Editing a nanobody against a FeoA-domain protein, one swap at a time

The target is a bacterial ferrous iron transporter FeoA domain-containing protein, and the sequence used may be one domain of it: MGKIEAAFHKRLKECPDQTVRLLVRVTGDISQATTRLTELGATVLRSFTLTDTVAVTCSGSTAAALLQEPWVQAIEEDRQVFTQSNGAENQGSSQGGKHDRNQDRVCTG

The binder is a nanobody, numbered here sequentially along its chain, and it starts as: QVQLVESGGGSVQAGGSLRLSCAASGYTSNIFAMAWFRQAPGKGDERVAVIFIATGTTNYADSVKGRFTISQDNAKNTVYLQMNSLKPEDTALYYCASESIGYDGSVKTNWGQGTQVTVSS

The predicted pose of the binder on its target:
Amino acid sequence: MGKIEAAFHKRLKECPDQTVRLLVRVTGDISQATTRLTELGATVLRSFTLTDTVAVTCSGSTAAALLQEPWVQAIEEDRQVFTQSNGAENQGSSQGGKHDRNQDRVCTG
Amino acid sequence: QVQLVESGGGSVQAGGSLRLSCAASGYTSNIFAMAWFRQAPGKGDERVAVIFIATGTTNYADSVKGRFTISQDNAKNTVYLQMNSLKPEDTALYYCASESIGYDGSVKTNWGQGTQVTVSS
């Protein structure tokens, strides 16, 4: 399923309980897509009807499950929030390389 | 408030090329995405291309894939639509739109006035 970058997909599988921010590109009716996203356990932040994109937060396992949905064209990590927020939230990813050794360190959000 | 001004329209022979520009002004720092639409005589609007400003990710309508390219410059206030291999059925009013995020988190949509493209055989 060429719907997701491979490195991101691997992180989702390794960290199924970690909250991630996604941009979900959808087909069909975006209102139906937001309803389905909520039913699957995502929190809908914004809908961009011009671009058929829904911004959500969800667990890594929910993000990975979206890949099986036929109405999902693609998912990607929402990096725009990191650069625009200026809030400098402690995302815990200041150096989240693969050298983190246990799940508490590898999967902090 | 975002204001959008298109330019670059005109007449061209089939098989030719044309480049449209869409300049954004005003409060442009919160623009999430920009898109090109077209409206042909007697037809509804068609979204032909989208660009997500932060990532540069693009998406195209099937009718223009491989012929049209949307891009942005380093100023990040202007997007372009490069149109190659033009056909008479590409004749339309082309206009751009933006989606931005207000302070309240709401999505704001702005529309340009449009620029005419006419492709003759």

Every structure below is computed, and every change in binding is a model's prediction rather than something anyone has measured.

Would I101F help or hurt the interaction with the target? Hurt, and by a large predicted margin. I101 sits in CDR3, where it packs against the target's R46 and F48. With phenylalanine there, the model no longer settles on a reliable placement for the binder, so there are no new contacts to compare. Both side chains are hydrophobic, so the likelier problem is size and shape: a flat aromatic ring may not fit where the smaller isoleucine does. The starting design stays the incumbent.

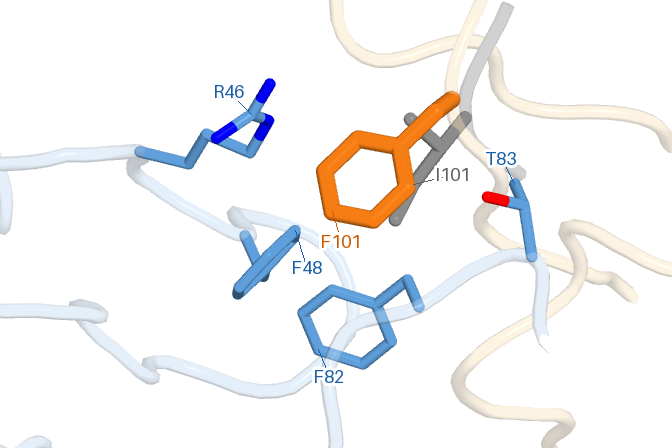
I101F in close-up, with the old side chain in gray, the new one in orange and the target's residues, including R46 and F48, in blue. Throughout, dashed lines are the polar contacts of just the one model drawn; only those that persist from model to model count as bonds in the text.

Next, in CDR1, how does F32L look for binding? Poor; predicted binding deteriorates sharply. F32 lies against the target's L23 and F48, a greasy patch that suits an aromatic ring. Leucine is still hydrophobic but smaller and not aromatic, and the model loses its confident placement of the binder. A plausible reading is that the patch needs the ring's broad surface, not just any oily side chain. The incumbent keeps F32.

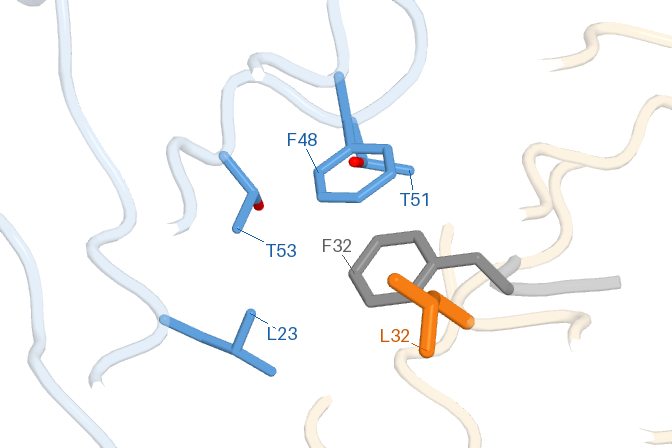
F32L in close-up, with the target's L23 and F48 among the residues drawn.

Is F52I a gain-of-affinity substitution? Yes, predicted affinity improves. In the incumbent, F52 in CDR2 packs on the target's T51. Isoleucine at the same position packs on L23 instead, which pairs one aliphatic side chain with another. Two neighbors in CDR2 also pick up contacts with the target's E76: T55 packs on it, and T57 forms a hydrogen bond to it. The better prediction probably reflects some mix of these changes, and the contacts can't say how much each one matters. F52I is carried forward, and the incumbent now has I52.

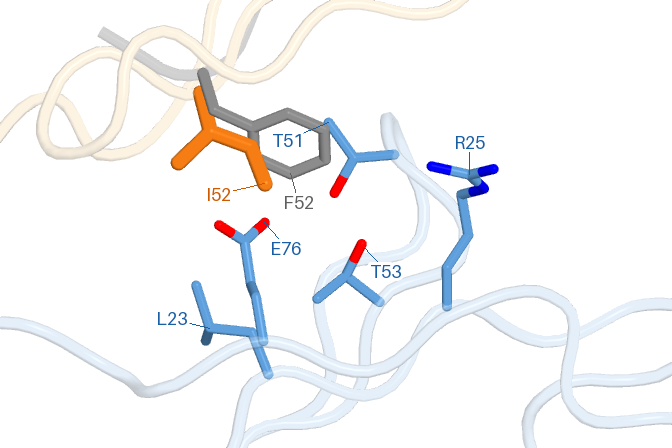
F52I in close-up, with the target's L23, T51 and E76 among the residues drawn.

Staying at that position, does I52E leave binding intact? No, it is predicted to impair binding severely. I52 packs on the target's L23, and glutamate replaces that hydrophobic side chain with a negatively charged one. The model finds no dependable pose for the result. The likely reason is simple: a charge gains nothing from sitting beside leucine, and the target's own acidic E76 is in the same neighborhood. The incumbent keeps I52.

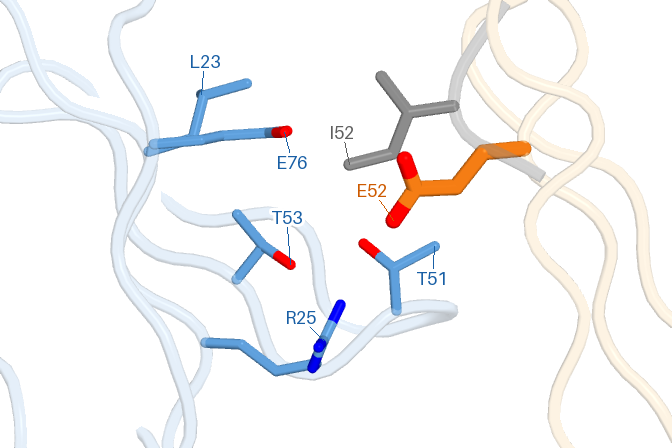
I52E in close-up, with the target's L23 and E76 among the residues drawn.

Is the S29D variant a weaker or stronger partner for the target? Apparently neither, according to the model. S29 is in CDR1 and has no steady contact with the target, and the aspartate that replaces it has none either. A54, over in CDR2, now packs on the target's Q80, but the overall prediction barely moves. A swap this far from the target's surface has little to act on. It isn't carried forward.

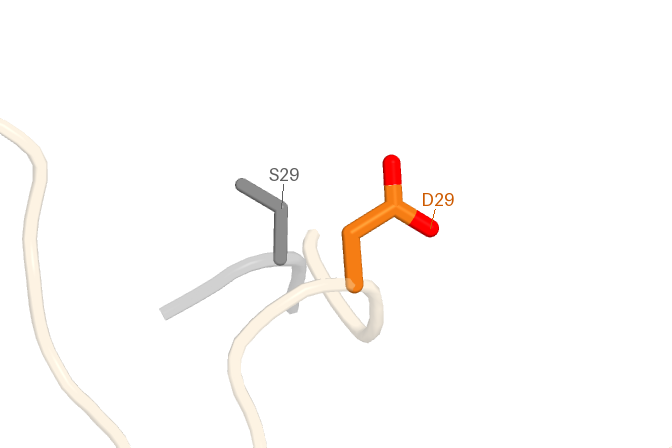
S29D in close-up, with no target residue close enough to be drawn.

Would the E99D variant hurt the binder's grip on the target? Yes, it would be expected to weaken binding. In CDR3, the side chain of E99 hydrogen-bonds to the backbone of the target's T49 and L50 while also packing on F48 and L50. Aspartate carries the same charge on a shorter side chain. It keeps the packing but loses the hydrogen bonds, probably because it can't reach as far. The incumbent keeps E99.

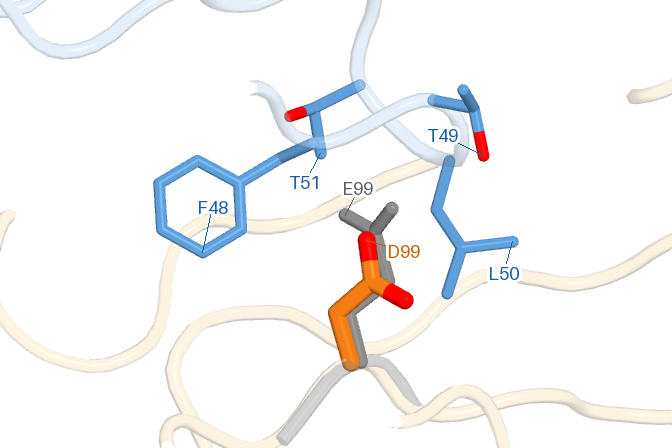
E99D in close-up, with the target's F48, T49, L50 and T51 drawn.

Back in CDR2, would I52M help or hurt the interaction with the target? Hurt, the model predicts, though not as drastically as glutamate did. Methionine is hydrophobic like isoleucine, but it is longer and more flexible. It packs on the target's T53 and gives up the contact with L23. So hydrophobic character alone doesn't seem to be enough here, and the contact with L23 looks like the part worth keeping. I52 stays in the incumbent.

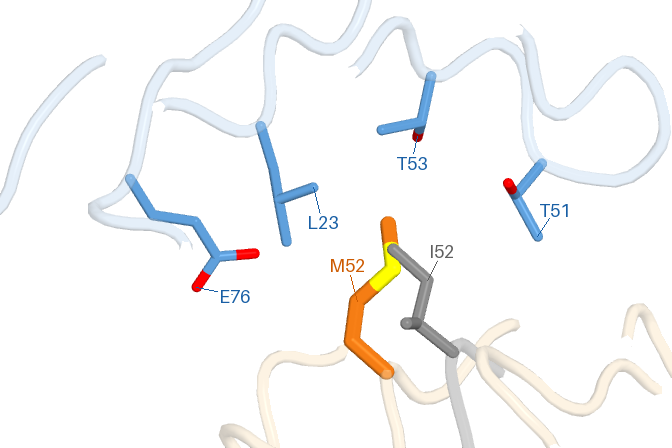
I52M in close-up, with the target's L23 and T53 among the residues drawn.

And how does T57I look for binding? Poor; predicted binding deteriorates. T57, also in CDR2, hydrogen-bonds to the target's E76. Isoleucine is similar in bulk but has no polar group in its side chain, so the hydrogen bond goes and only a marginal contact with E76 remains. Setting an oily side chain beside a charged one without offering it a partner is a likely reason for the loss. The incumbent keeps T57.

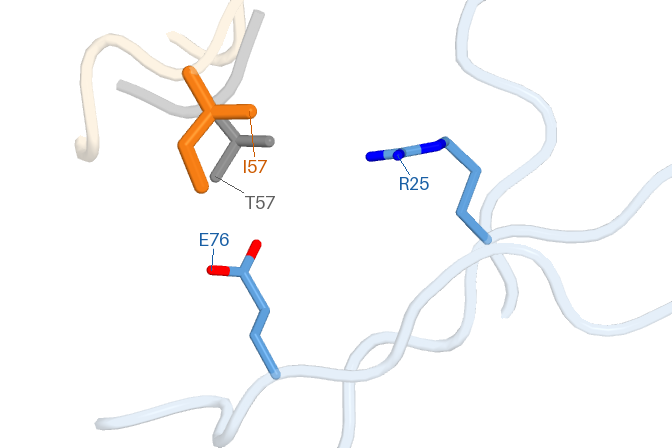
T57I in close-up, with the target's R25 and E76 drawn.

Is V50Q a gain-of-affinity substitution? Yes, the model expects affinity to improve. V50, in CDR2, packs on the target's T51. Glutamine keeps that packing and adds a side-chain hydrogen bond to the backbone of T51, which valine has no means of making. The whole pose shifts as well: R47 now packs on T51, I101 on F82 and W111 on L50, while A35 loses its packing on L50. The new hydrogen bond is an appealing explanation, but the shift may contribute too. V50Q joins the incumbent alongside I52.

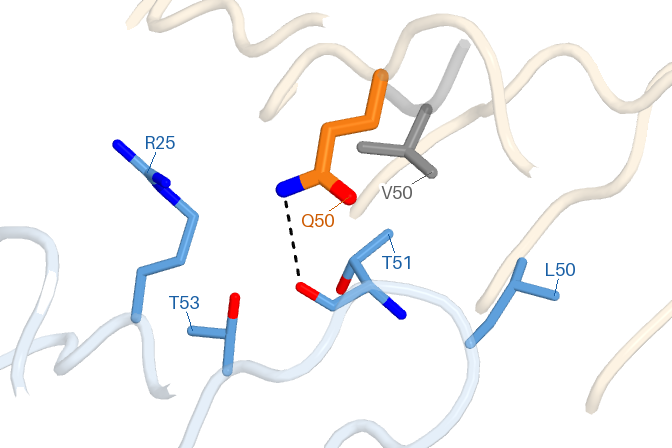
V50Q in close-up, with the target's L50 and T51 among the residues drawn.

Does A54K leave binding intact? Yes, and it is predicted to improve it. A54 sits in CDR2 and only grazes the target's Q80. Lysine is much longer and positively charged, and it forms a salt bridge with the target's D78. I101 gives up its packing on F82, apparently at no great cost. Opposite charges meeting where there was almost no contact before is the natural explanation. A54K is carried forward, so the incumbent now has I52, Q50 and K54.

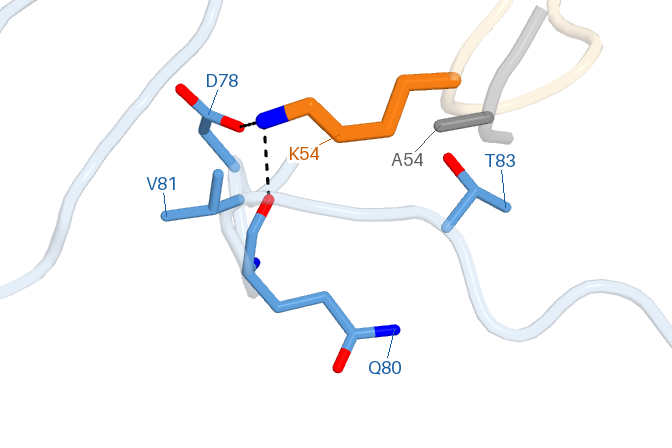
A54K in close-up, with the target's D78 and Q80 among the residues drawn.

Is the A33Q variant a weaker or stronger partner for the target? Weaker, it appears, and by a large predicted margin. A33, in CDR1, just brushes the target's T51. Glutamine does gain a hydrogen bond to T51 and packs on it, but other contacts disappear: Q50 loses its hydrogen bond to the backbone of T51, and T55 loses both its packing on E76 and its hydrogen bond to it. The bulkier side chain probably crowds its neighbors, so one new contact costs several established ones. The incumbent keeps A33.

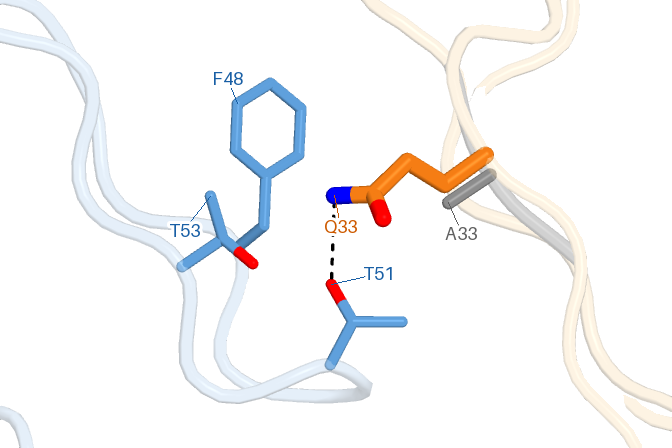
A33Q in close-up, with the target's F48, T51 and T53 drawn.

Would the Q50V variant hurt the binder's grip on the target? Yes, it would be expected to weaken binding. This swap puts the original valine back, now with I52 and K54 around it. Packing on the target's T51 survives, but the hydrogen bond to its backbone is gone. T57 also stops packing on E76, while A35 regains its contact with L50. The result supports glutamine at this position, most likely for its ability to hydrogen-bond. Q50 stays.

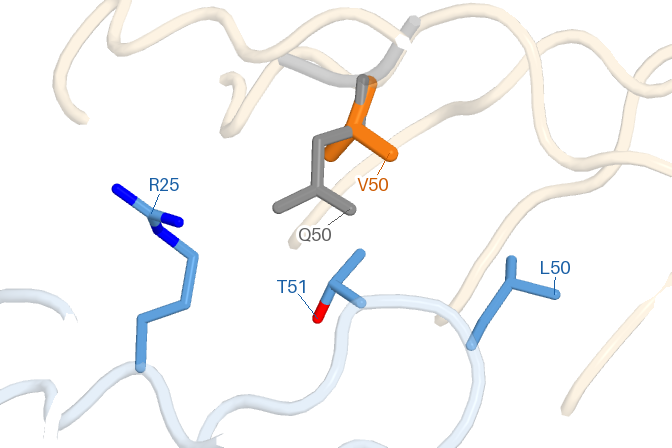
Q50V in close-up, with the target's R25, L50 and T51 drawn.

In CDR1, would N30G help or hurt the interaction with the target? Neither, really; the prediction is about the same. N30 has no steady contact with the target, and glycine has none either. Removing a side chain that isn't touching the target takes nothing away from the interface, which fits the flat result. The incumbent is unchanged.

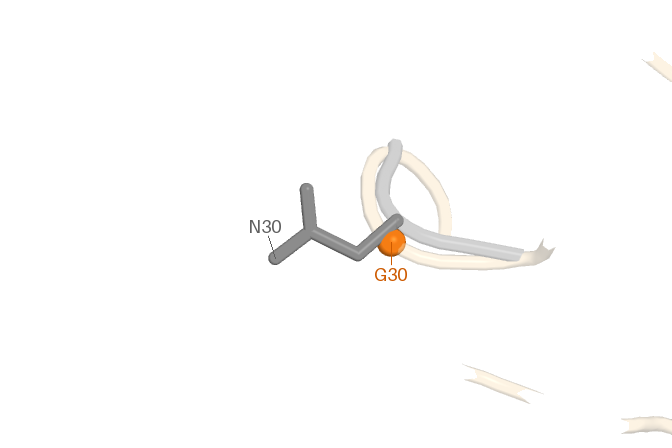
N30G in close-up, with no target residue close enough to be drawn.

How does A33G look for binding? Unremarkable, with predicted binding about unchanged. Alanine only brushes the target's T51, and glycine, smaller still, has equally faint contact with T51 and L50. Around it, A35 gains packing on L50 while R47 loses its packing on T51 and W111 its packing on L50. These changes seem to balance out. The incumbent keeps A33.

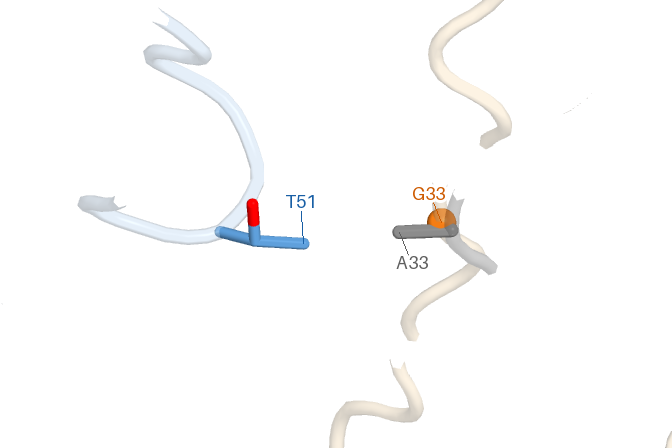
A33G in close-up, with the target's T51 drawn.

Is T109I a gain-of-affinity substitution? No, predicted affinity is about the same. T109, late in CDR3, barely meets the target's L50. Isoleucine packs on L50 properly, hydrophobic against hydrophobic, yet the model gives it no real credit, and the contacts don't show why. T109 stays.

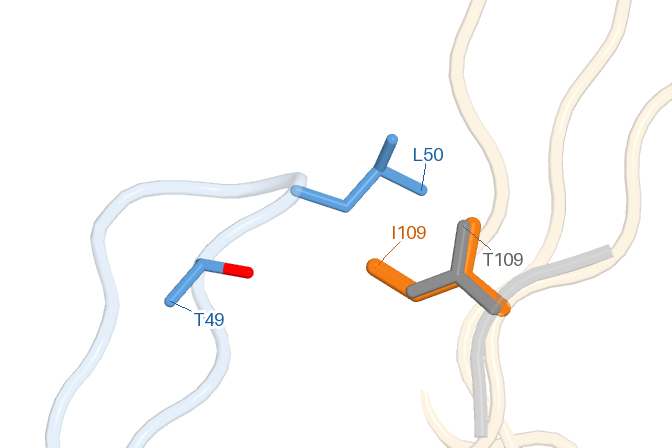
T109I in close-up, with the target's T49 and L50 drawn.

Does T109W, at the same position, leave binding intact? No, it is predicted to impair binding. Tryptophan also packs on the target's L50, just as isoleucine does, so that contact can't explain the difference. Tryptophan's much greater bulk is a possible cause, but nothing in the contacts confirms it. The incumbent keeps T109.

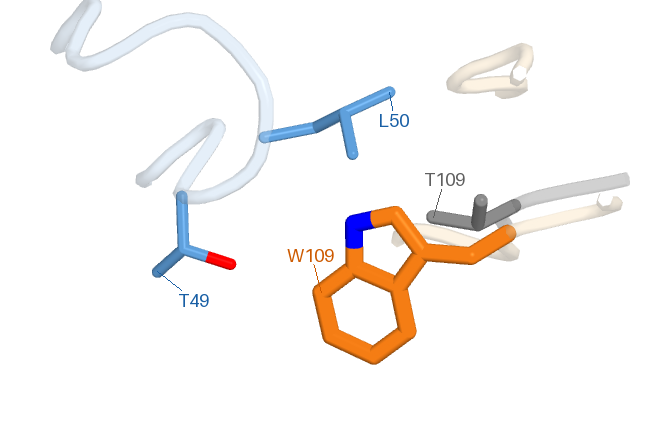
T109W in close-up, with the target's T49 and L50 drawn.

That leaves the incumbent with F52I + V50Q + A54K as the best design overall, predicted to bind far better than the starting one: QVQLVESGGGSVQAGGSLRLSCAASGYTSNIFAMAWFRQAPGKGDERVAQIIIKTGTTNYADSVKGRFTISQDNAKNTVYLQMNSLKPEDTALYYCASESIGYDGSVKTNWGQGTQVTVSS

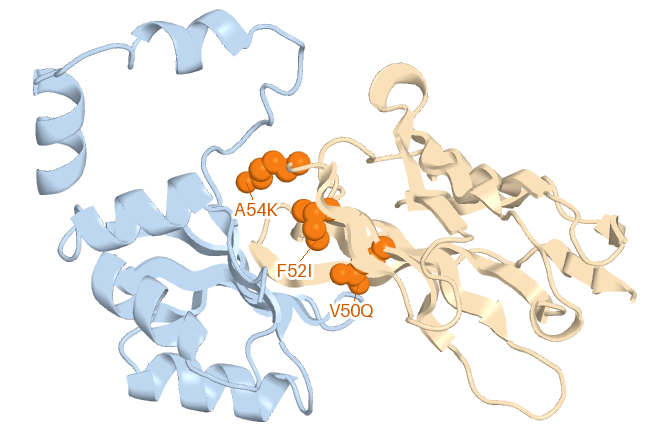
The whole final complex, with the target in pale blue, the binder in pale orange and the side chains that differ from the start as orange spheres.

What does this target want from a binder? The predictions favor a hydrophobic core with a ring of well-placed polar contacts. In the core, position 32 favors phenylalanine over leucine against L23 and F48, and position 101 favors isoleucine over phenylalanine against R46 and F48. Position 52 also favors isoleucine, which meets L23; phenylalanine and methionine do less well there, and a negative charge does far worse.

Around that core, the target offers backbone to bond with and acidic residues to satisfy. Position 50 favors glutamine, which can hydrogen-bond to the backbone of T51, and position 99 favors glutamate, whose shorter cousin aspartate loses its hydrogen bonds. Near the target's acidic residues, threonine at 57 serves E76 better than isoleucine, and lysine at 54 pairs with D78. R47 also forms a salt bridge with D52, though no swap tests it.

The predictions also advise restraint. Position 33 tolerates alanine or glycine but not glutamine, even though glutamine makes a new hydrogen bond of its own. Position 109 gains nothing from isoleucine and suffers with tryptophan, so extra packing on L50 isn't worth chasing there. Positions 29 and 30 sit away from the target, and the swaps tried there change little.